Client: The target, a DUF1330 domain-containing protein, is MPKGYVIITEDIKDPAGMAEYAKAAGPTMGGATILAVDQKAEVVEGTWHGTQTVVLEFPSVEAAREWYFSDAYQAAAKIRQSVADCNGVILSGFSS
The starting binder, an 85-residue minibinder, is MNVFEELLEELKEALEERDAEEILEIAEEMLDYPDEAPKEAFKYLPNVYFVAYSLLGKKGVSKEEKEEAIEKIEKLVDKVVEEQQ

Predicted complex (target, then binder):
């Protein structure tokens, strides 16, 4: 079963408000592997959105969707979106 | 020494002791003091807590998983220290 990946870029407007996000989001993360949390990504071509990039891995795309659209994470996501301009994607890896 | 600086020292101590529960408690408490830290240092604290909770807050964390988690947390804490200067 292919892994699912979530990449979120964040142009953080309110660093203190990201603390509220972290407190809400942390408890939802039991099924995720955090692959990267990077505030200094090197842009090597084109433009890159945001000052922070987060890369998460899930056992499957369905697991990633269940997490992202869960009531608990969506409540946290609303906080994140209120304090940062964000882009996000869910994408599929190759076979496991 | 202000509250942020005190908590950062306690966090470093908890990391050295490999005390997962204390790491989580301190990382969460640091989030309550945004005005006590330099702005650029505070930016890393939500990530410290996020990573700590995700990796240490679950049940059944093995010794190997704990060491890997602490290494990741230490790398983020190094950035907090760099930015407090």
């Amino acid at each position: 079963m292919p892994k699912g990946y979530v990449i979120i870029t964040e142009d953080i407007k309110d660093p203190a408000g990201m603390a509220e996000y972290a407190k809400a989001a942390g408890p939802t993360m039991g099924g995720a592997t955090i692959l990267a949390v990077d505030q200094k990504a090197e842009v090597v071509e084109g433009t890159w959105h945001g000052t922070q990039t987060v890369v998460l891995e899930f056992p499957s795309v369905e697991a990633a969707r269940e997490w992202y659209f869960s009531d608990a994470y969506q409540a946290a996501a609303k906080i994140r979106q209120s304090v940062a301009d964000c882009n996000g994607v869910i994408l599929s890896g190759f076979s496991s | 020494m202000n509250v942020f600086e005190e908590l950062l020292e306690e966090l470093k101590e908890a990391l050295e002791e490999r005390d997962a529960e204390e790491i989580l408690e301190i990382a969460e408490e640091m989030l309550d003091y945004p005005d006590e830290a330099p702005k650029e240092a505070f930016k890393y604290l939500p990530n410290v807590y996020f990573v700590a909770y995700s990796l240490l807050g679950k049940k059944g964390v093995s010794k190997e998983e704990k060491e890997e988690a602490i290494e990741k947390i230490e790398k983020l804490v190094d950035k907090v220290v760099e930015e407090q200067q």
Where does the binder sit?

Consultant: Mostly along the target helix running from P15 to P27, a surface of small residues (A16, A19, A22, G26) with K23 among them. Beside it lie the target's M29–G30 loop, the strand T33–L35 and Q39. The binder's helix 3 supplies most contacts, including F42, Y44, P46, F50 and Y53, and helix 2 adds L31 and D32. All structures and outcomes here are computed, with no laboratory test behind them.

Client: Round 1 combines D32A, N47H and S54Y. Would they hurt how this binder sticks to the target?

Consultant: Yes, they're predicted to hurt, and badly. The parent sequence stays. In it, binder D32 forms a salt bridge with target K23, N47 hydrogen-bonds to Q52 and packs against V37, and S54 only grazes G26, M29 and I34. The model finds no reliable placement for the variant, so its new contacts can't be read. Alanine does remove the charge that pairs with K23, which may contribute.

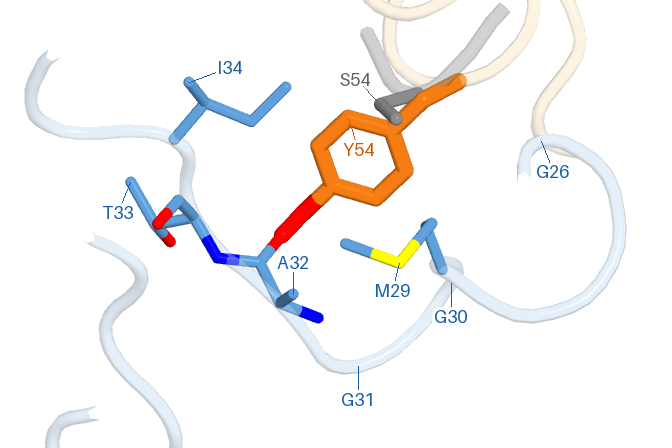
Binder substitution S54Y, old side chain gray and new one orange, near target residues G26, M29, G30, G31, A32, T33 and I34 in blue. Here and below, any dashes link polar atoms that lie close in one sampled model; the text follows the consensus of the predictions, so the two can differ.

Client: Round 2 is K43F with Y44F, neighbors at the start of helix 3. Which is stronger, variant or parent?

Consultant: The parent sequence is predicted to bind more strongly, so it stays. F43 still packs on target P15, adds I12, and keeps its backbone hydrogen bond to Q39. F44 still packs on Q39. The listed contacts therefore don't explain the loss. Both changes do swap a polar group for a greasier surface, a possible cost.

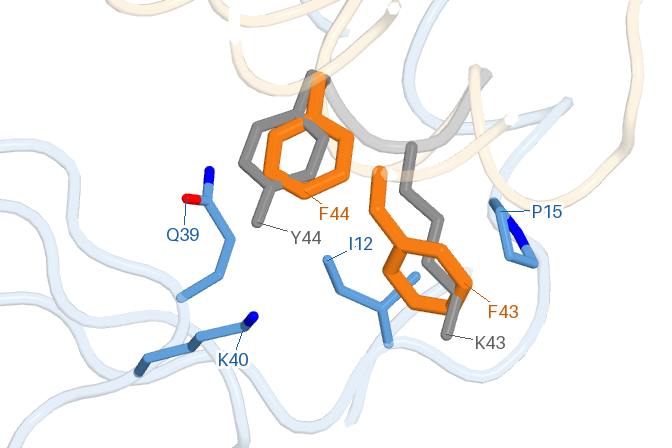
Binder substitutions K43F and Y44F near target residues I12, P15, Q39 and K40.

Client: Round 3 takes Y44F again, with Y49F and F50W. True or false: binding changes very little?

Consultant: False; binding is predicted to deteriorate, and the parent stays. There, binder Y44 packs on target Q39, Y49 on A22, and F50 on A25 and G26. No dependable pose emerges for the variant. Tryptophan is bulkier than phenylalanine and may fit poorly beside such small residues, but the three changes can't be separated.

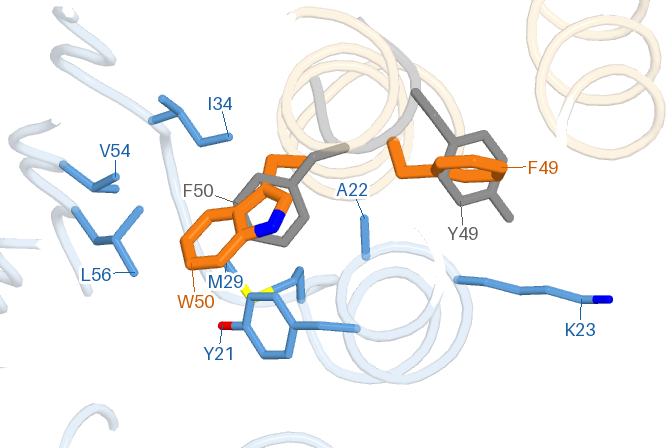
Binder substitutions F50W and Y49F near target residues Y21, A22, K23, M29, I34, V54 and L56.

Client: Round 4 pairs Y44A with N47D. Would that hurt binding?

Consultant: Yes, a large loss is predicted, and the parent is kept. Y44A strips away the ring that packs on target Q39. N47D puts a negative charge where asparagine contacts V37 and Q52. The modelled complex is too uncertain to show what replaces those contacts, and this round alone can't divide the blame.

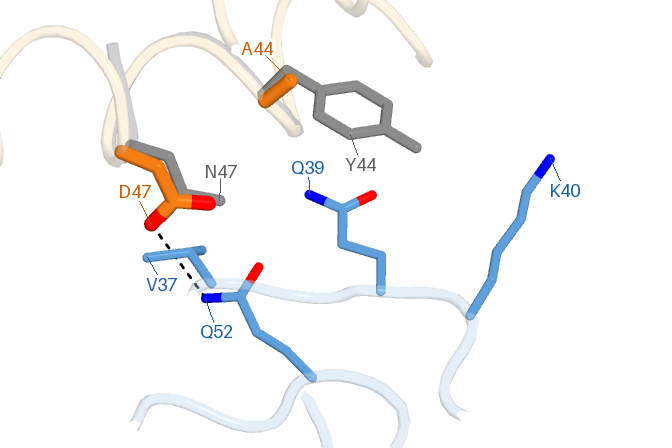
Binder substitutions N47D and Y44A near target residues V37, Q39, K40 and Q52.

Client: Round 5 has D32E, P46D and L76Y. How does it rank against the parent?

Consultant: The parent is predicted to be far stronger and carries on. Binder P46, on helix 3, packs against target M18 and A19; aspartate would bring charge to that nonpolar patch, a plausible problem. D32E preserves the negative charge near K23, while L76, on helix 4, only brushes V37. With no trustworthy pose, the damage can't be pinned on one of them.

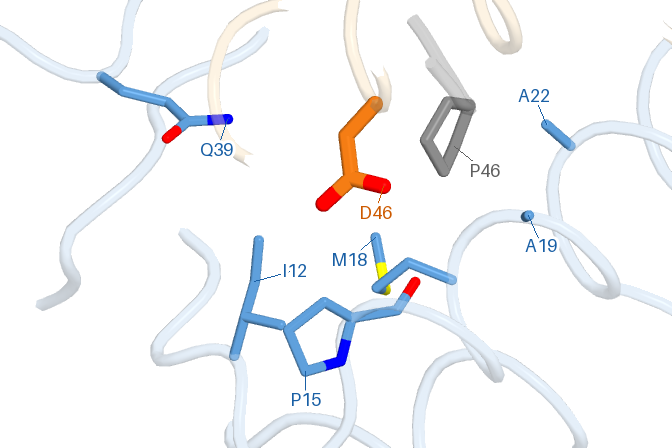
Binder substitution P46D near target residues I12, P15, M18, A19, A22 and Q39.

Client: Round 6 is F50Y, Y53H and E83D. True or false: little change?

Consultant: False; weaker binding is predicted, so the parent remains. Y50 loses the firm packing on target A25 and G26, keeping only light contact with Y21, A25 and I34. H53 still packs on G26 and P27 and gains a hydrogen bond to G26's backbone. D83 loses the salt bridge to K40, perhaps because its side chain is shorter. The gain at 53 evidently doesn't offset the rest.

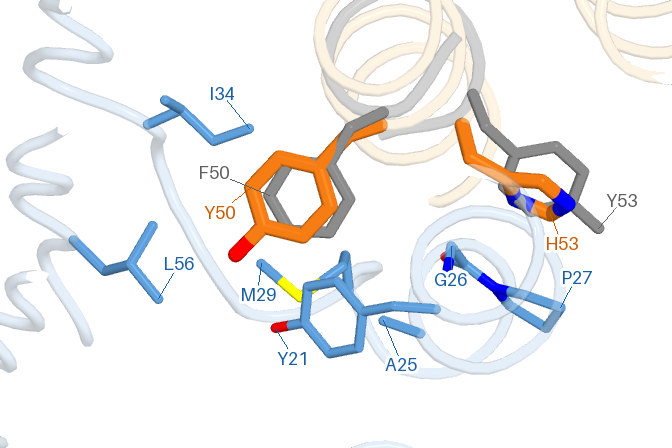
Binder substitutions F50Y and Y53H near target residues Y21, A25, G26, P27, M29, I34 and L56.

Client: Round 7 tries L31A, K39M and Y44H. Does this hurt?

Consultant: Yes, it's predicted to weaken binding, and the parent stays. A31 no longer reaches target A19 and K23, as expected of so small a side chain. M39 makes no lasting contact, and H44 merely grazes Q39. The D32–K23 salt bridge disappears too. Binder Y53 and S54 pick up packing on K23 and M29, without rescuing the prediction.

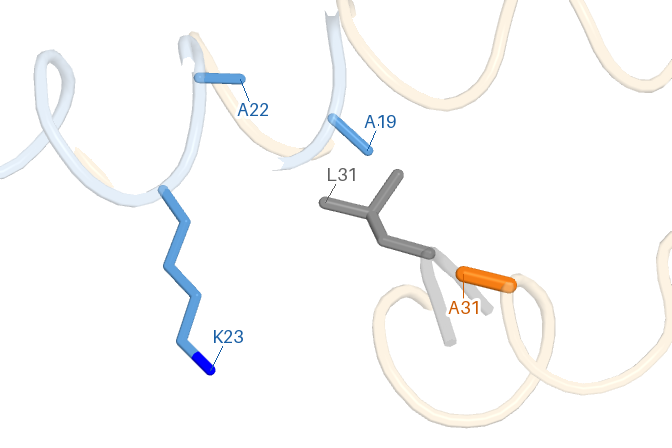
Binder substitution L31A near target residues A19, A22 and K23.

Client: Round 8 brings N47D back, this time with E36Q. Which is stronger?

Consultant: The variant is predicted to be stronger, so E36Q and N47D both join the parent sequence. D47 still packs on target V37 and now hydrogen-bonds to Q39 as well as Q52. Q36, in the loop before helix 3, touches nothing before or after. The added polar contact may help, though E36Q could contribute indirectly. The result also shifts suspicion for round 4 toward Y44A.

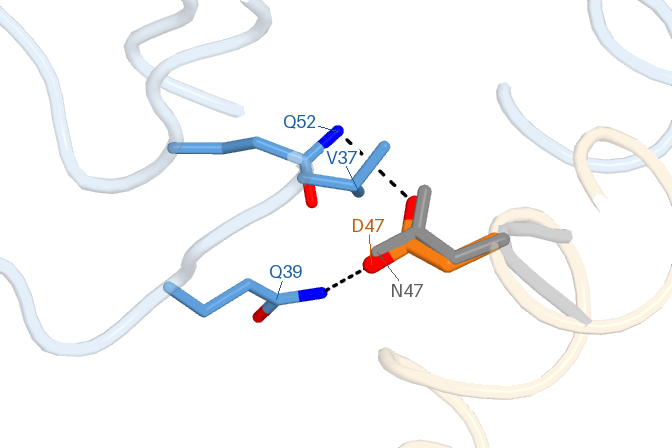
Binder substitution N47D near target residues V37, Q39 and Q52.

Client: Round 9 changes two lysines, K58A and K75R. Neither touches the target in the parent. Is the effect negligible?

Consultant: No; binding is predicted to fall sharply, and the parent holds. K58 sits in the loop after helix 3 and K75 on helix 4. The variant has no dependable pose, and the parent's contacts offer no explanation. K75R keeps its positive charge while K58A loses one, but that doesn't settle which matters.

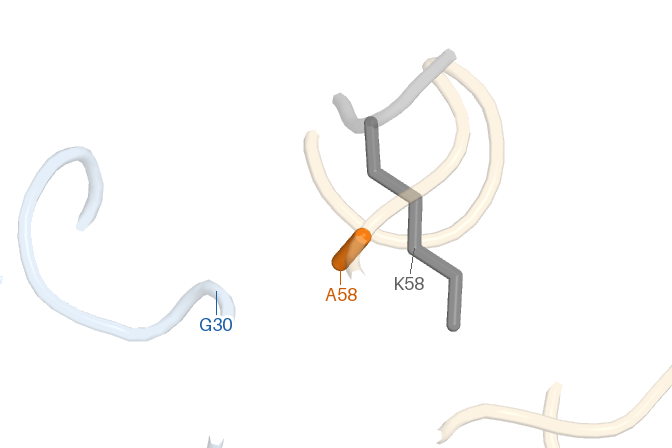
Binder substitution K58A near target residue G30.

Client: Round 10 is E5Q, Y44A and E65L. Would it hurt?

Consultant: Yes, severely, according to the prediction; the parent is unchanged. Only binder Y44 has a target contact to lose, its packing on Q39, and alanine is too small to replace that ring. E5 on helix 1 and E65 on helix 4 touch nothing beforehand. The variant's placement is unreliable, so their share remains open.

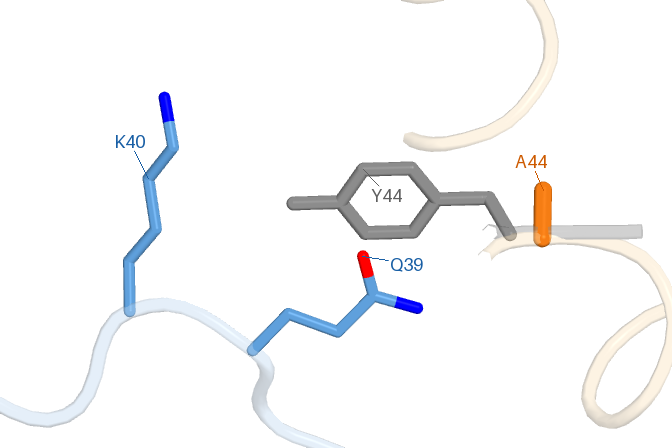
Binder substitution Y44A near target residues Q39 and K40.

Client: Round 11 has K43G, Y53F and L76F. Variant or parent?

Consultant: The parent, by a wide predicted margin, so it stays. K43 packs on target P15 and uses its backbone to hydrogen-bond Q39; glycine has no side chain to pack. Y53 lies against G26 and P27, and phenylalanine would keep the ring but lose the hydroxyl. L76 only skims V37. No convincing pose shows which change does the harm.

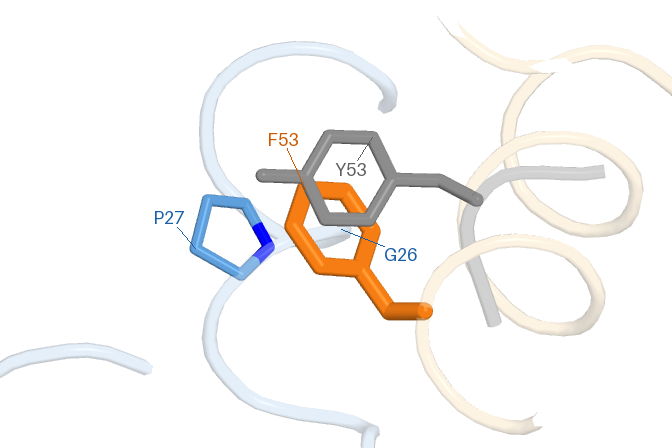
Binder substitution Y53F near target residues G26 and P27.

Client: Round 12 combines K39E, L45V and K59F. True or false: binding barely moves?

Consultant: False; a large improvement is predicted, and all three enter the parent sequence. F59, in the loop after helix 3, now packs on target M29 and I34, where K59 touches nothing. V45 gains packing on A19; E39 contacts nothing. The binder also shifts: K58 and G30 pair through their backbones, and Y53 hydrogen-bonds to K23's backbone. D32's salt bridge with K23 is lost, as is P34's packing on A16. An aromatic side chain suits the nonpolar M29–I34 patch, a likely but unisolated contributor.

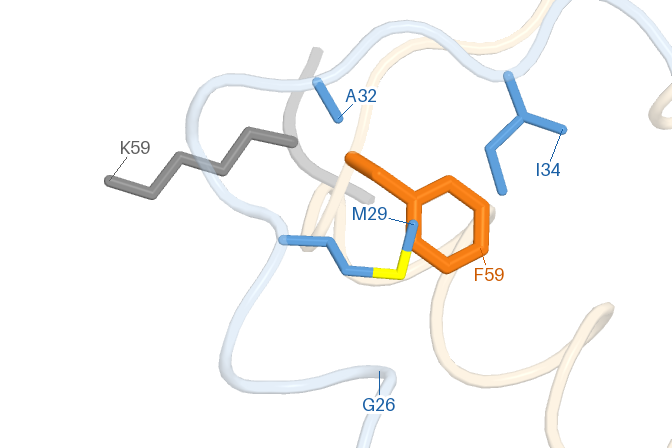
Binder substitution K59F, with the old binder laid onto the new pose, near target residues G26, M29, A32 and I34.

Client: Round 13 is F42Y, Y49L and F59Y. Does it hurt?

Consultant: No, there's likely no real effect, so the parent stays. Y42 packs on target P15 as well as A16, but L49 only skims A19 and A22, and Y59 loses M29 and I34. The binder moves again: K43 and Y44 regain contact with Q39, while V45 loses A19. Gains and losses seem to balance in the prediction.

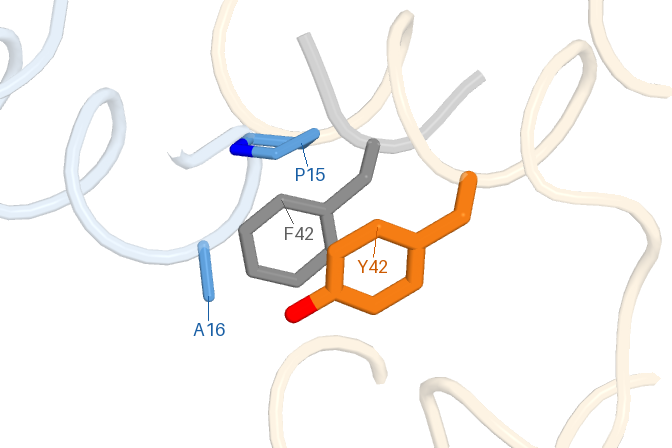
Binder substitution F42Y, with the old binder laid onto the new pose, near target residues P15 and A16.

Client: Round 14 is Y53D, K58I and G60L. Which ranks higher?

Consultant: The parent, with far stronger predicted binding; it carries on. Y53 packs on target K23, G26 and P27, and aspartate gives up that aromatic surface. K58 and G60 pair with the target through their backbones, at G30 and at A32 and I34. The variant's pose is too doubtful to say whether that pairing survives.

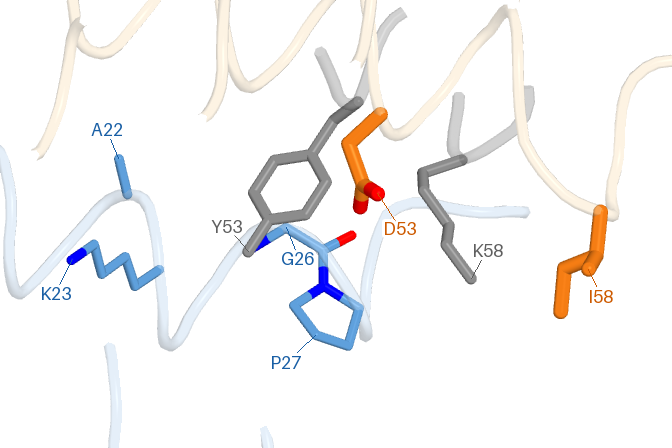
Binder substitutions Y53D and K58I near target residues A22, K23, G26 and P27.

Client: Round 15 pairs K43E with G60K. True or false: little change?

Consultant: False; binding is predicted to improve, and both substitutions are carried forward. E43 packs on target P15, which K43 only grazes. K60 keeps the backbone pairing with A32 and I34 and adds packing on T33. A longer side chain at 60 offers more surface, a plausible benefit, though credit can't be split between the two.

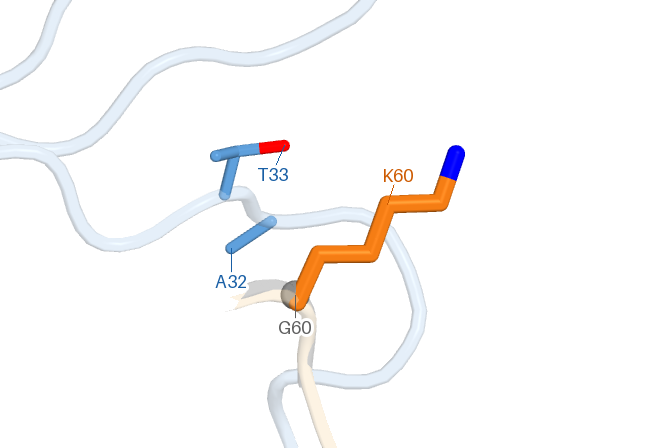
Binder substitution G60K near target residues A32 and T33.

Client: Round 16 is F50I with K58A. Would it hurt?

Consultant: Yes, a large predicted loss; the parent stays. I50 only lightly touches target I34 and V37, where F50 packs firmly on I34. Losing the aromatic ring may matter. A58 keeps its backbone pairing with G30, so the contacts show no harm from that change.

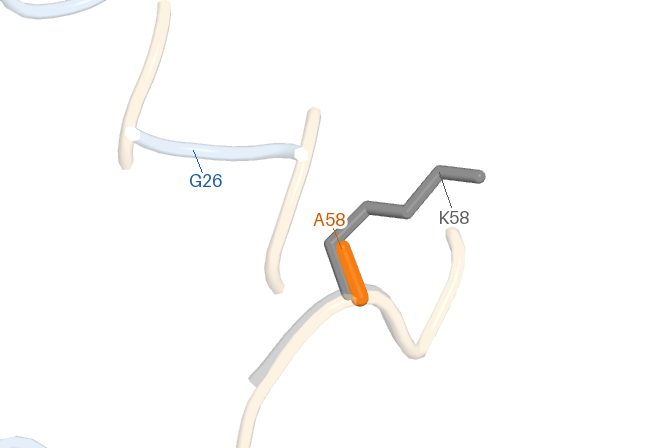
Binder substitution K58A near target residue G26.

Client: Round 17 has P46S and E65F. Which is stronger?

Consultant: The parent is predicted to be much stronger and remains in place. S46 trades packing on target M18 and A19 for a hydrogen bond to A19's backbone; its small polar side chain offers less nonpolar surface. F65 gains packing on V37, and binder E28 gains a salt bridge with K23. Yet F42 and V45 lose A19, and E43 loses P15.

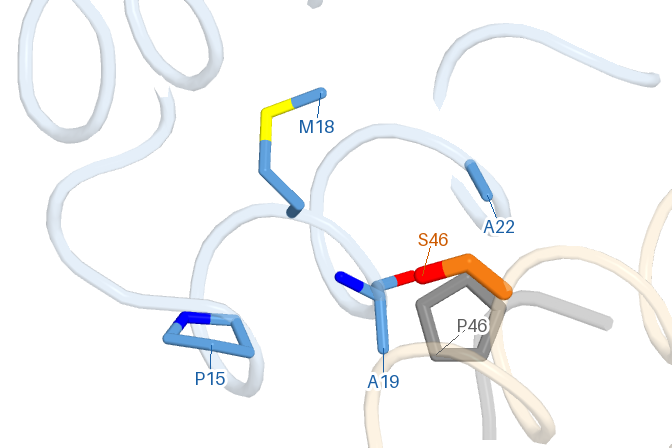
Binder substitution P46S near target residues P15, M18, A19 and A22.

Client: Round 18 keeps P46 and pairs E65F with E71K. Is the effect small?

Consultant: No; binding is predicted to drop heavily, and the parent stays. F65 packs on target I34 and V37, and E28 again pairs with K23. Against that, L31 loses A19, E43 loses P15, and K58 loses its backbone pairing with G30. K71 touches nothing, like E71 before it. A bulky ring at 65 may disturb the established fit.

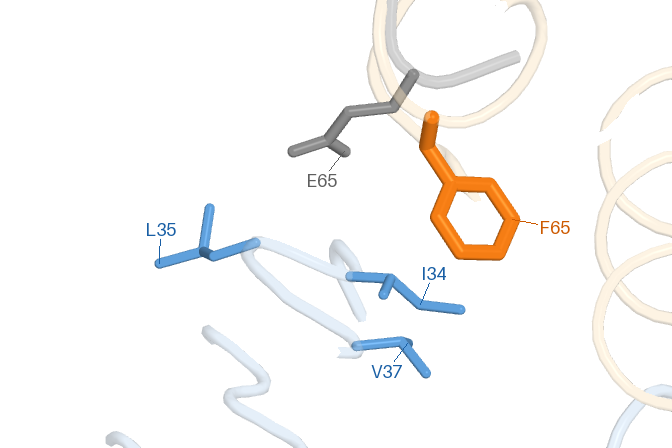
Binder substitution E65F near target residues I34, L35 and V37.

Client: Round 19 is P46A, K58A and E65F. Does it hurt?

Consultant: Yes, very much so, by prediction, and the parent is retained. A46 still packs on target A19 but loses M18, consistent with its smaller size. A58 only brushes G26, M29 and G30, without the backbone pairing. F65 packs on V37, and E28 pairs with K23, but F42 loses A19. No single change can be blamed.

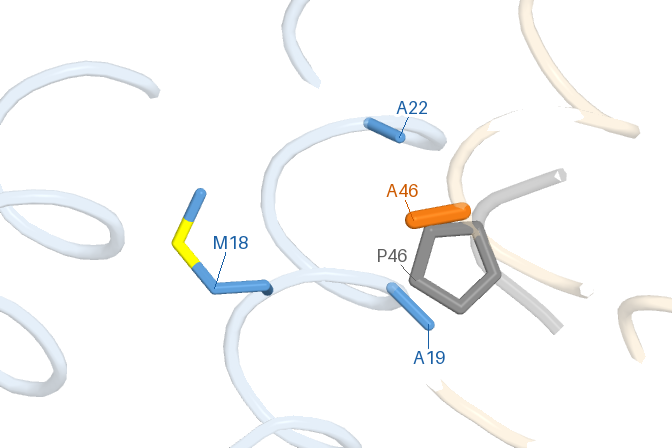
Binder substitution P46A near target residues M18, A19 and A22.

Client: So which design is best overall, and what does it teach?

Consultant: The parent left by round 15, predicted to bind far more strongly than the start. It carries E36Q, K39E, K43E, L45V, N47D, K59F and G60K: MNVFEELLEELKEALEERDAEEILEIAEEMLDYPDQAPEEAFEYVPDVYFVAYSLLGKFKVSKEEKEEAIEKIEKLVDKVVEEQQ

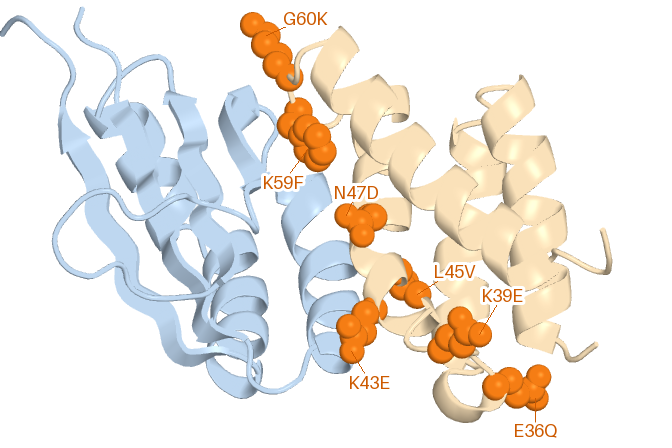
The whole final complex, with the target in pale blue, the binder in pale orange, and side chains that differ from the start as orange spheres.

Client: What does this target want from a binder?

Consultant: The predictions favor a snug, mostly nonpolar helix against the target's A16–P27 stretch. Binder L31, F42, V45 and P46 cover the small residues around A19. Every replacement tried at P46 (aspartate, serine, alanine) sits in a much weaker variant, always with other changes.

Keep aromatics at 50 and 53. Tryptophan, tyrosine and isoleucine at 50 all appear in losing rounds, as do histidine, phenylalanine and aspartate at 53, so phenylalanine and tyrosine respectively look safest. Tyrosine at 44 also seems worth keeping, though its contact with Q39 varies with the pose.

In the loop after helix 3, phenylalanine at 59 suits M29 and I34, and lysine at 60 adds contact with T33 while the backbone pairs with the target strand. Leave K58 alone: alanine there accompanies a large loss three times, for reasons the contacts don't settle.

Avoid bulky nonpolar residues at 65; phenylalanine and leucine occur only in much weaker variants, even when phenylalanine gains contacts. And don't chase the K23 salt bridge for its own sake: the best design lacks D32's, while three poor variants gain one through E28. The predictions reward the fit of the whole surface over any single added contact.